Biochemist: The target is an ankyrin repeat-containing protein from Musa: MELVPELFTPMNRELLEAARSGDTNILGTSIPDVHVTAGGNSMLHIAAKQGHTDFCKRVLDLQPLLLPLKNARGDTPLHIAARAGHHQLVNDLISTATERSAQGDDRVRSLVQMANDVRNTALHEAVQNGHEQVVDALMAKAPGVSAVANNVNGVSPLFMAVECESVPIVRRLLEAGEASCDGPNGQTALHSAVLRNHGQYINYTSM

The starting nanobody, numbered sequentially along its chain, is: EVQLVESGGGLVQAGGSLRLSCVASGINVRDSFMAWYRQPPGNERDWVATIVEEVILYADSVKGRFTVSRDNAKNTLYLQMNSLEPEDTATYYCWDFRNKIWGQGTLVTVSS

Predicted structure:
């Protein structure tokens, strides 16, 4: 008698090492169980941190349900790839969401909008770490909705970019035309730009 | 106690439609990480679709024909199945990832 498999199984050493190294040889034709570490990281989380694009593609072919899975900190694999700056992998994760969604379904934006435990989206993570190409990838797919989200400190991606003095990222966010200026304690990105005497920022926000 | 109860299965001609329901108790469908699976006769359970927050993903075999939705007021997850084929014949289960709970299943038979 075959029992119904548990979908969350503790990560074993062999799968962990394969995900860390990007070695697809251990991946069979079917992986019915979802394997997670004590921190809730699936193979996709682990490989996304390392940027193992081919491994991630193989895992998503076998287990597409890992795409929106959150670890113990609320991070999806997209958060991790964005934080680490793996822009090709970010594109691949978004493409999988598109391929697995119903035709005409705008649910790929929902993946980009998912927030971790500090309410950072993947866009916050890319901005915080200065990953311009990841910002481009995320803004191409969900420009308005990602740019208006605020984390637990009331900080938008635009405010974060201004505080980091990342002129190229500020420009990218402002050119989308829908970015929130929100920051902590009621301070806005415009207030920060004026205080820092960045005329380039002022011209964008006054338009 | 968490419980999932599927219903809406039955016999349908190829090309027809059915809507399956999964009524949940003990959890809020609004905040859940849930899926539909199916078990064809004599085979293992296959993933059909997953919903978490506003993200909905489908298996290639059902994409474009099946639609997942929620009714939070009725605490119910739905699977709308259109353009049914004999290969869709299976017992359909809903699954809650957080509590690791299956429903009892509802049988769908598609005749040619």
């Amino acid at each position: 008698m075959e029992l119904v498999p548990e979908l969350f199984t503790p990560m074993n050493r062999e799968l962990l090492e394969a995900a860390r190294s990007g070695d697809t040889n251990i991946l069979g034709t079917s992986i019915p169980d979802v394997h997670v570490t004590a921190g809730g990281n699936s193979m996709l989380h682990i490989a996304a941190k390392q940027g193992h694009t081919d491994f991630c593609k193989r895992v998503l072919d076998l287990q597409p349900l890992l795409l929106p899975l959150k670890n113990a900190r609320g991070d999806t694999p997209l958060h991790i790839a964005a934080r680490a700056g793996h822009h090709q992998l970010v594109n691949d994760l978004i493409s999988t969401a598109t391929e697995r969604s119903a035709q005409g379904d705008d649910r790929v934006r929902s993946l980009v909008q998912m927030a971790n435990d500090v309410r950072n989206t993947a866009l916050h993570e890319a901005v915080q770490n200065g990953h311009e190409q990841v910002v481009d990838a995320l803004m191409a797919k969900a420009p308005g909705v990602s740019a208006v989200a605020n984390n637990v400190n009331g900080v938008s991606p635009l405010f974060m970019a201004v505080e980091c003095e990342s002129v190229p990222i500020v420009r990218r966010l402002l050119e989308a035309g829908e970015a929130s200026c929100d920051g902590p304690n009621g301070q806005t990105a415009l207030h920060s730009a004026v205080l820092r005497n960045h005329g380039q920022y002022i011209n964008y926000t006054s338009m | 106690e968490v419980q999932l109860v599927e219903s809406g299965g039955g016999l349908v001609q190829a090309g027809g439609s059915l809507r399956l329901s999964c009524v949940a108790s003990g959890i809020n469908v609004r905040d859940s990480f849930m899926a539909w699976y199916r078990q064809p006769p004599g085979n293992e359970r296959d993933w059909v679709a997953t919903i978490v927050e506003e993200v909905i993903l489908y298996a290639d075999s059902v994409k474009g024909r099946f639609t997942v939705s929620r009714d939070n007021a009725k605490n119910t997850l739905y699977l709308q199945m259109n353009s049914l084929e004999p290969e869709d014949t299976a017992t359909y289960y809903c699954w809650d990832f957080r509590n690791k709970i299956w429903g009892q299943g509802t049988l769908v038979t598609v005749s040619s």

Structural biologist: Every structure and outcome here is a computational prediction, not an experimental measurement.

Biochemist: What does changing the binder's tyrosine 58 to leucine, in CDR2, do?

Structural biologist: It is predicted to bind worse. Tyr58 hydrogen-bonds through its backbone to target Arg100 and rests against Ser101 and Ala102. With leucine, no reliable binding mode emerges, so the ring may help seat that stretch of backbone.

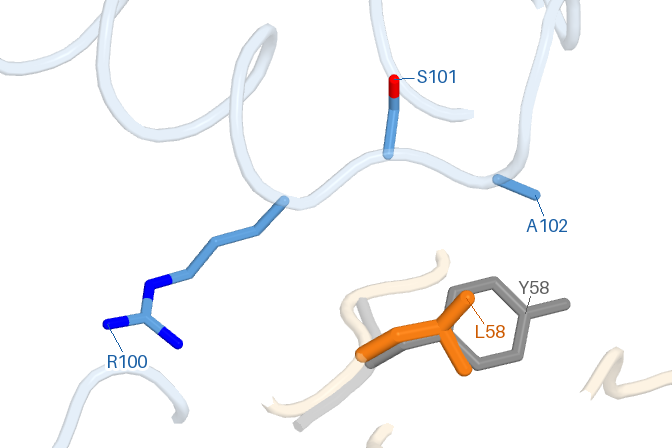
Tyrosine 58 to leucine near target Arg100, Ser101 and Ala102, with the old side chain gray, the new orange and the target blue. Dashes in these pictures mark polar contacts in a single prediction; the text follows the consensus of the predictions, so the two can differ.

Biochemist: And valine 55 to aspartate, in the same loop?

Structural biologist: That scores far below the parent sequence. Val55 nestles among target Pro68, Ser110, Leu111 and Met114, a mostly nonpolar patch where burying a charge is probably costly. The variant cannot be placed with confidence.

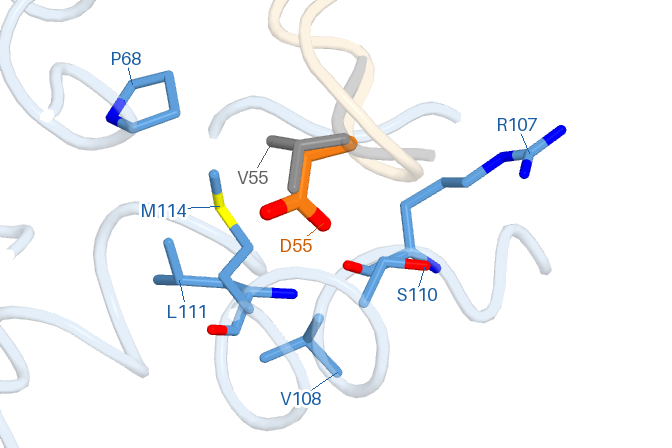
Valine 55 to aspartate, overlaid on the parent pose near target Pro68, Leu111 and Met114.

Biochemist: What about valine 55 to leucine, leucine 57 to asparagine and phenylalanine 97 to lysine?

Structural biologist: The trio badly underperforms in silico, with an uncertain pose. In the parent, Leu57 contacts target Leu67, Pro68 and Arg100, while Phe97, in CDR3, meets target Leu7, Phe8 and Leu65. Polar replacements may suit neither site, but the individual effects can't be separated.

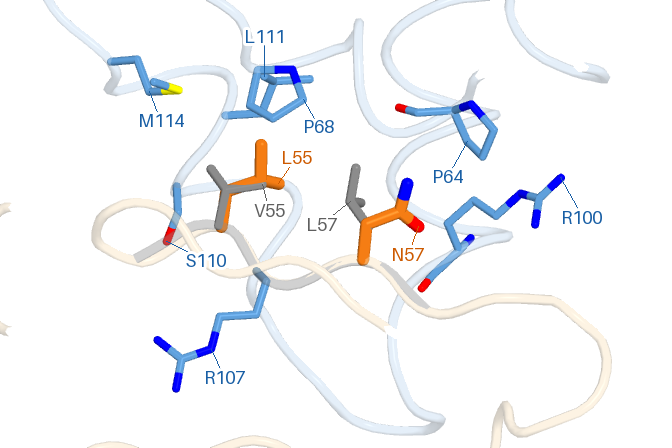
Valine 55 to leucine and leucine 57 to asparagine, overlaid on the parent pose near target Pro68, Arg100 and Leu111.

Biochemist: How about glutamate 54 to aspartate, phenylalanine 97 to tyrosine and asparagine 99 to serine?

Structural biologist: This variant is predicted to bind far better and becomes the parent sequence. The backbone at 54 now hydrogen-bonds to target Arg107 as well as Ser110. Tyr97 keeps target Phe8 and trades Leu7 and Leu65 for Leu69. Position 99 makes no lasting contact either way, and binder Lys100 loses its salt bridge to target Glu6. This variant alone can't assign the credit.

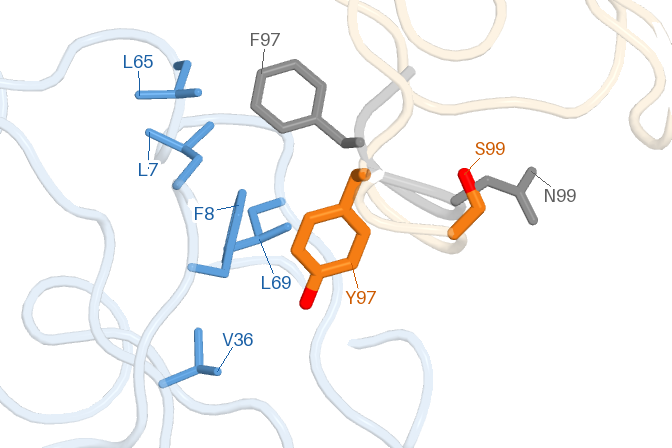
Phenylalanine 97 to tyrosine and asparagine 99 to serine, with target Leu7, Phe8, Leu65 and Leu69.

Biochemist: What happens with tyrosine 58 to glutamine?

Structural biologist: It scores well below the new parent. The main-chain hydrogen bond with target Arg100 survives, but the other bond to that residue and the Ala102 contact go, and binder Lys63 no longer lies against target Glu99. Neither leucine nor glutamine seems to replace the ring.

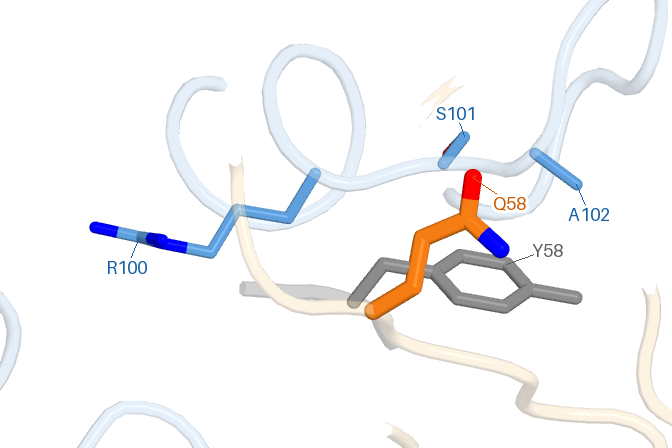
Tyrosine 58 to glutamine beside target Arg100, Ser101 and Ala102.

Biochemist: And leucine 57 to glutamine?

Structural biologist: Predicted binding is much worse, and no convincing pose forms. Leucine covers target Leu67 and Pro68 and touches Arg100; a polar amide is probably a poor match for that largely greasy surface.

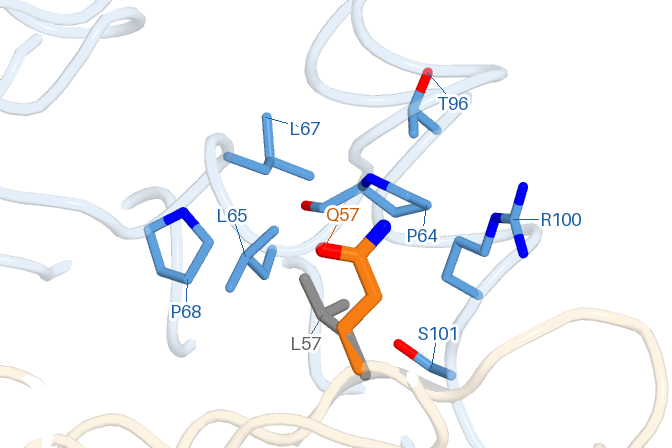
Leucine 57 to glutamine, overlaid on the parent pose near target Leu67, Pro68 and Arg100.

Biochemist: Take valine 52 to serine, glutamate 53 to tyrosine and valine 55 to tyrosine.

Structural biologist: They score far below the parent. Ser52 only grazes target Pro68 and Met114, which valine touched firmly. Tyr53 meets Met114 but forfeits the salt bridge to target Lys70. Tyr55 reaches target Leu67, Ala97 and Arg107, perhaps too bulky for valine's niche. The binder shifts, pulling Leu57 off target Leu67 and Pro68 and breaking Tyr58's main-chain bond.

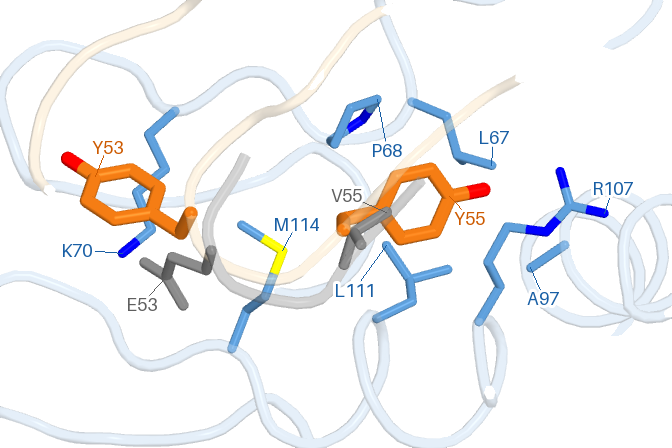
Valine 55 to tyrosine and glutamate 53 to tyrosine, with target Pro68, Lys70, Arg107 and Met114.

Biochemist: What of phenylalanine 33 to methionine, valine 55 to threonine and lysine 100 to valine?

Structural biologist: The variant underperforms heavily in silico and has no trustworthy pose. Phe33, in CDR1, lies over target Leu65, Pro68 and Leu69, whereas Lys100 just brushes target Glu6 and Phe8. Losing the ring or putting a hydroxyl in Val55's niche could each contribute.

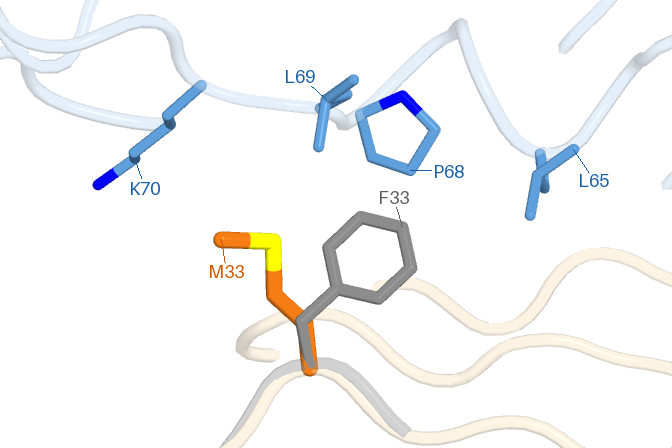
Phenylalanine 33 to methionine, overlaid on the parent pose near target Leu65, Pro68 and Leu69.

Biochemist: Suppose we combine valine 55 to aspartate, isoleucine 56 to valine and tyrosine 58 to valine.

Structural biologist: That is predicted to bind far worse, again without a dependable pose. Asp55 was already damaging alone. Shortening Ile56, which leans on target Arg107, and removing Tyr58's ring may add to the harm.

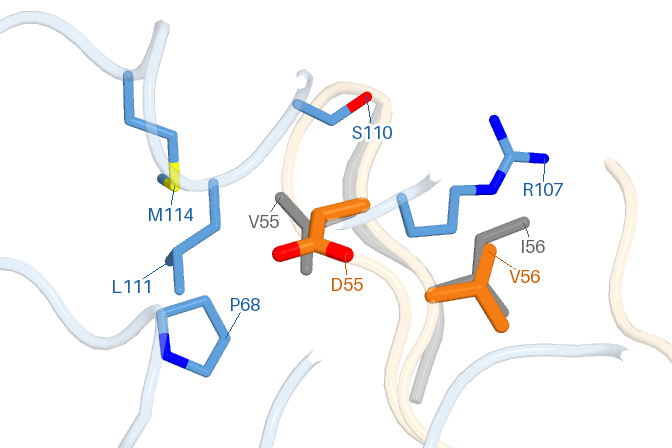
Valine 55 to aspartate and isoleucine 56 to valine, overlaid on the parent pose near target Pro68, Arg107 and Leu111.

Biochemist: And isoleucine 56 to leucine by itself?

Structural biologist: It scores below the parent. Leucine still touches target Arg107, but binder Tyr58 loses a backbone hydrogen bond to target Arg100. Isoleucine's branching near the main chain may help hold the loop's shape.

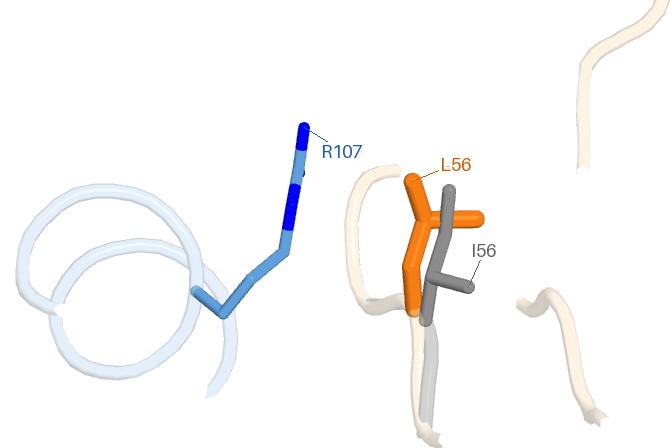
Isoleucine 56 to leucine beside target Arg107.

Biochemist: What does reverting tyrosine 97 to phenylalanine do?

Structural biologist: Predicted binding becomes far worse. The ring keeps target Phe8 but swaps Leu69 for Leu65. This isolates tyrosine as important in the current parent, though no hydrogen bond from its hydroxyl appears, so the contacts don't fully explain why.

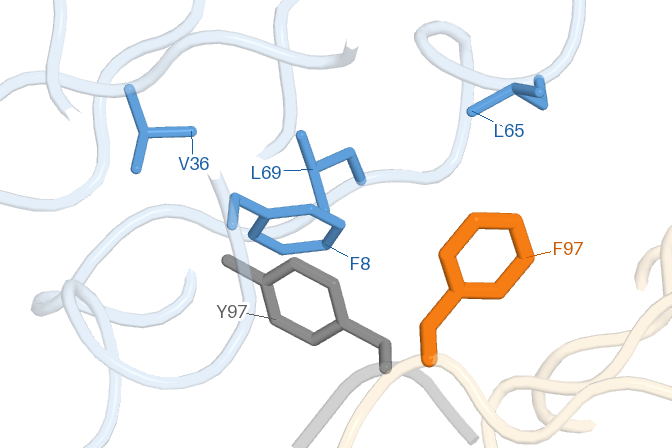
Tyrosine 97 to phenylalanine among target Phe8, Leu65 and Leu69.

Biochemist: And tyrosine 97 to phenylalanine alongside methionine 34 to leucine and lysine 100 to arginine?

Structural biologist: The combination underperforms in silico, though less severely than the reversion alone. Phe97 again swaps target Leu69 for Leu65, and binder position 34 stays out of steady contact. The new arginine forms a salt bridge with target Glu6 and lies against Phe8, which may compensate partly. Binder Arg45 loses target Val4, and Asp54 its bond to target Ser110.

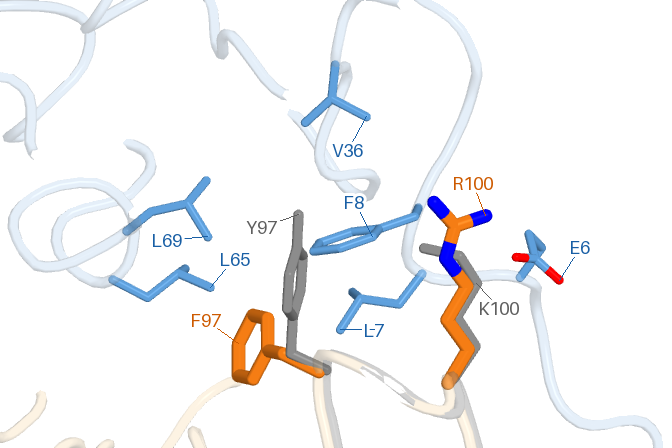
Tyrosine 97 to phenylalanine and lysine 100 to arginine, with target Glu6, Phe8, Leu65 and Leu69.

Biochemist: How do aspartate 54 to tryptophan, tyrosine 58 to isoleucine and alanine 59 to glutamine fare?

Structural biologist: They score far below the parent, and the binder docks differently. Trp54 spreads across target Leu67, Ala97, Arg107, Ser110 and Leu111 in place of the earlier backbone bonds. Neither Ile58 nor Gln59 holds on to the target, though Ala59 hardly did. The new packing apparently can't repay the lost anchoring at target Arg100.

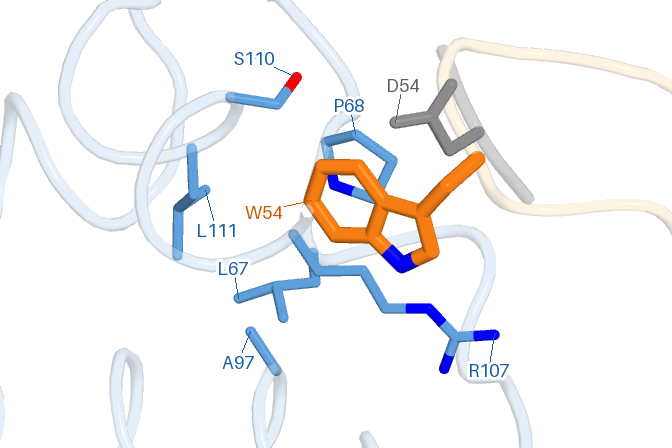
Aspartate 54 to tryptophan near target Leu67, Arg107 and Leu111, with the old binder overlaid on the new pose.

Biochemist: What about phenylalanine 33 to tyrosine, isoleucine 56 to threonine and tyrosine 58 to leucine?

Structural biologist: This variant is predicted to bind much worse. Tyr33 exchanges target Pro68 for Phe8, and Thr56 adds a hydrogen bond to target Arg107, but Leu58 disengages. As the pose shifts, CDR3 gains contacts with target Phe8, Thr9 and Leu65, while the framework loses Val4, Leu7 and the salt bridge from binder Asp60 to target Arg100.

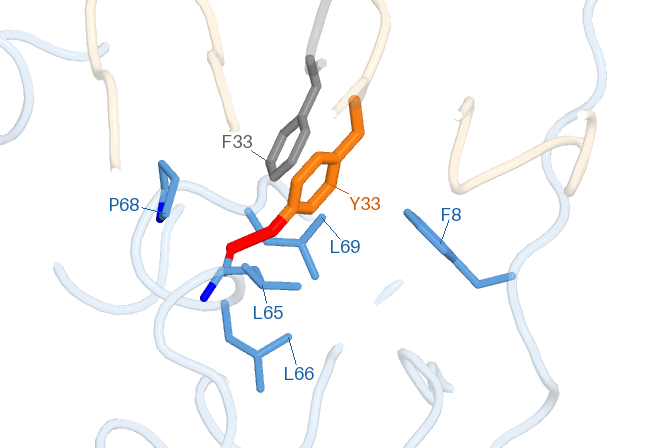
Phenylalanine 33 to tyrosine among target Phe8, Leu65, Pro68 and Leu69.

Biochemist: And valine 55 to lysine, isoleucine 56 to threonine and leucine 57 to phenylalanine?

Structural biologist: They underperform by a wide margin in silico, leaving the placement unresolved. Lysine brings a long, charged chain to Val55's nonpolar niche, and phenylalanine may crowd target Leu67 and Pro68, though neither is isolated here.

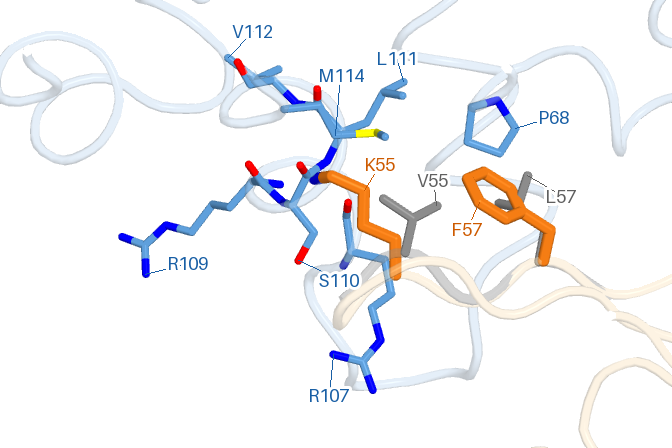
Leucine 57 to phenylalanine and valine 55 to lysine, overlaid on the parent pose near target Pro68, Leu111 and Met114.

Biochemist: Consider phenylalanine 33 to tryptophan, isoleucine 56 to glutamate and tyrosine 97 to phenylalanine.

Structural biologist: That scores far below the parent. Trp33 leaves target Leu65, Pro68 and Leu69 for Lys70. Glu56 gains a salt bridge to target Arg107, but binder Tyr58 loses a bond to target Arg100, as it did with Leu56. Phe97, already costly alone, gives up target Phe8 and picks up Leu65.

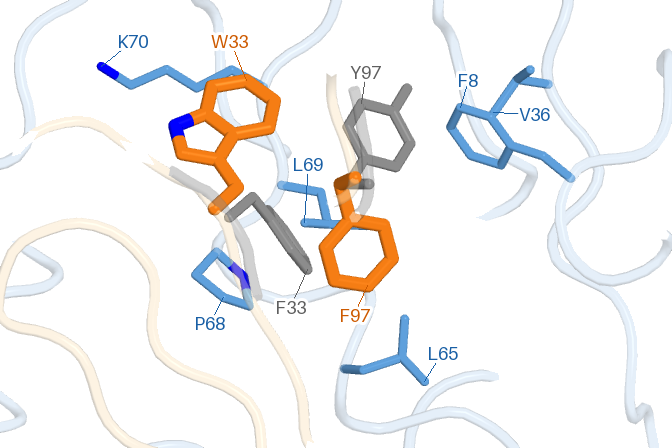
Tyrosine 97 to phenylalanine and phenylalanine 33 to tryptophan, with target Phe8, Leu65, Leu69 and Lys70.

Biochemist: What about lysine 100 to arginine by itself?

Structural biologist: It outperforms the parent in silico and is kept. Where lysine only skimmed the surface, arginine lies against target Phe8, forms a salt bridge with Asp33, and hydrogen-bonds to Thr9 and the Val34 backbone. Its broad guanidinium group probably suits these multiple partners. Binder Thr50 gains target Leu65, while Arg45 and Trp102 lose target Val4, and Trp95 loses target Leu7.

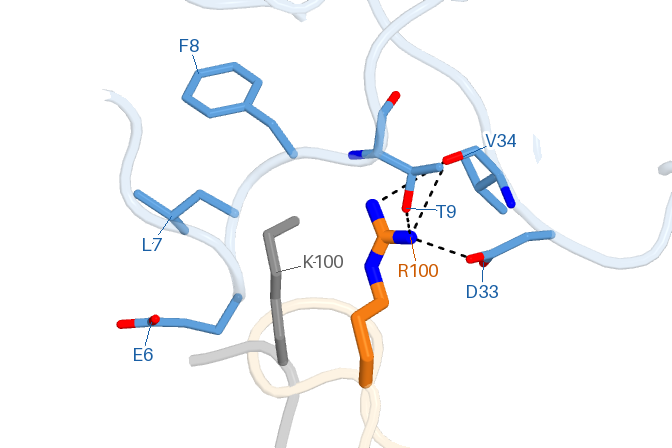
Lysine 100 to arginine among target Phe8, Thr9, Asp33 and Val34.

Biochemist: Which design is best overall?

Structural biologist: That one, with a confidently modelled interface and far better predicted binding than the start. It carries Asp54, Tyr97, Ser99 and Arg100: EVQLVESGGGLVQAGGSLRLSCVASGINVRDSFMAWYRQPPGNERDWVATIVEDVILYADSVKGRFTVSRDNAKNTLYLQMNSLEPEDTATYYCWDYRSRIWGQGTLVTVSS

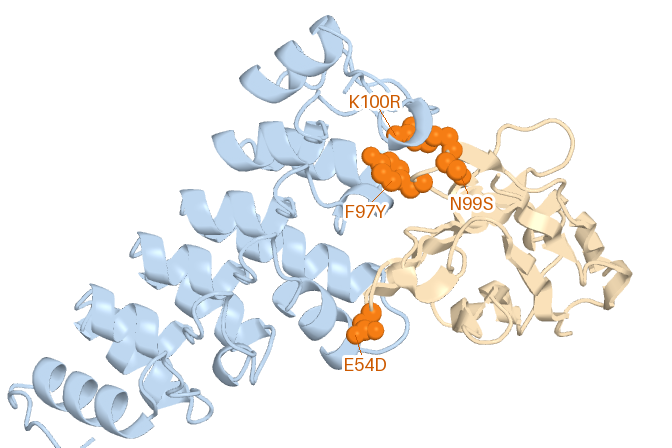
The final complex, with the target pale blue, the binder pale orange and side chains that differ from the start as orange spheres.

Biochemist: So what does this target want from a binder?

Structural biologist: The predictions favor nonpolar cover around target Leu65, Leu67, Pro68 and Leu69, supplied by binder Phe33, Trp47, Val52, Val55 and Leu57. Single substitutions support keeping valine at 55, isoleucine at 56, leucine at 57 and tyrosine at 58, whose backbone pairs with target Arg100. Around these, binder Glu53 and Asp60 form salt bridges with target Lys70 and Arg100. In CDR3, the predictions favor tyrosine at 97 against target Leu69, and arginine at 100 reaching target Phe8, Thr9 and Asp33.

They disfavor charge at 55, polar side chains at 57, losing the ring at 58 and losing the hydroxyl at 97. Bulkier CDR2 residues, tried only in combinations, also look unpromising: their new contacts come with a displaced binder and lost backbone bonds.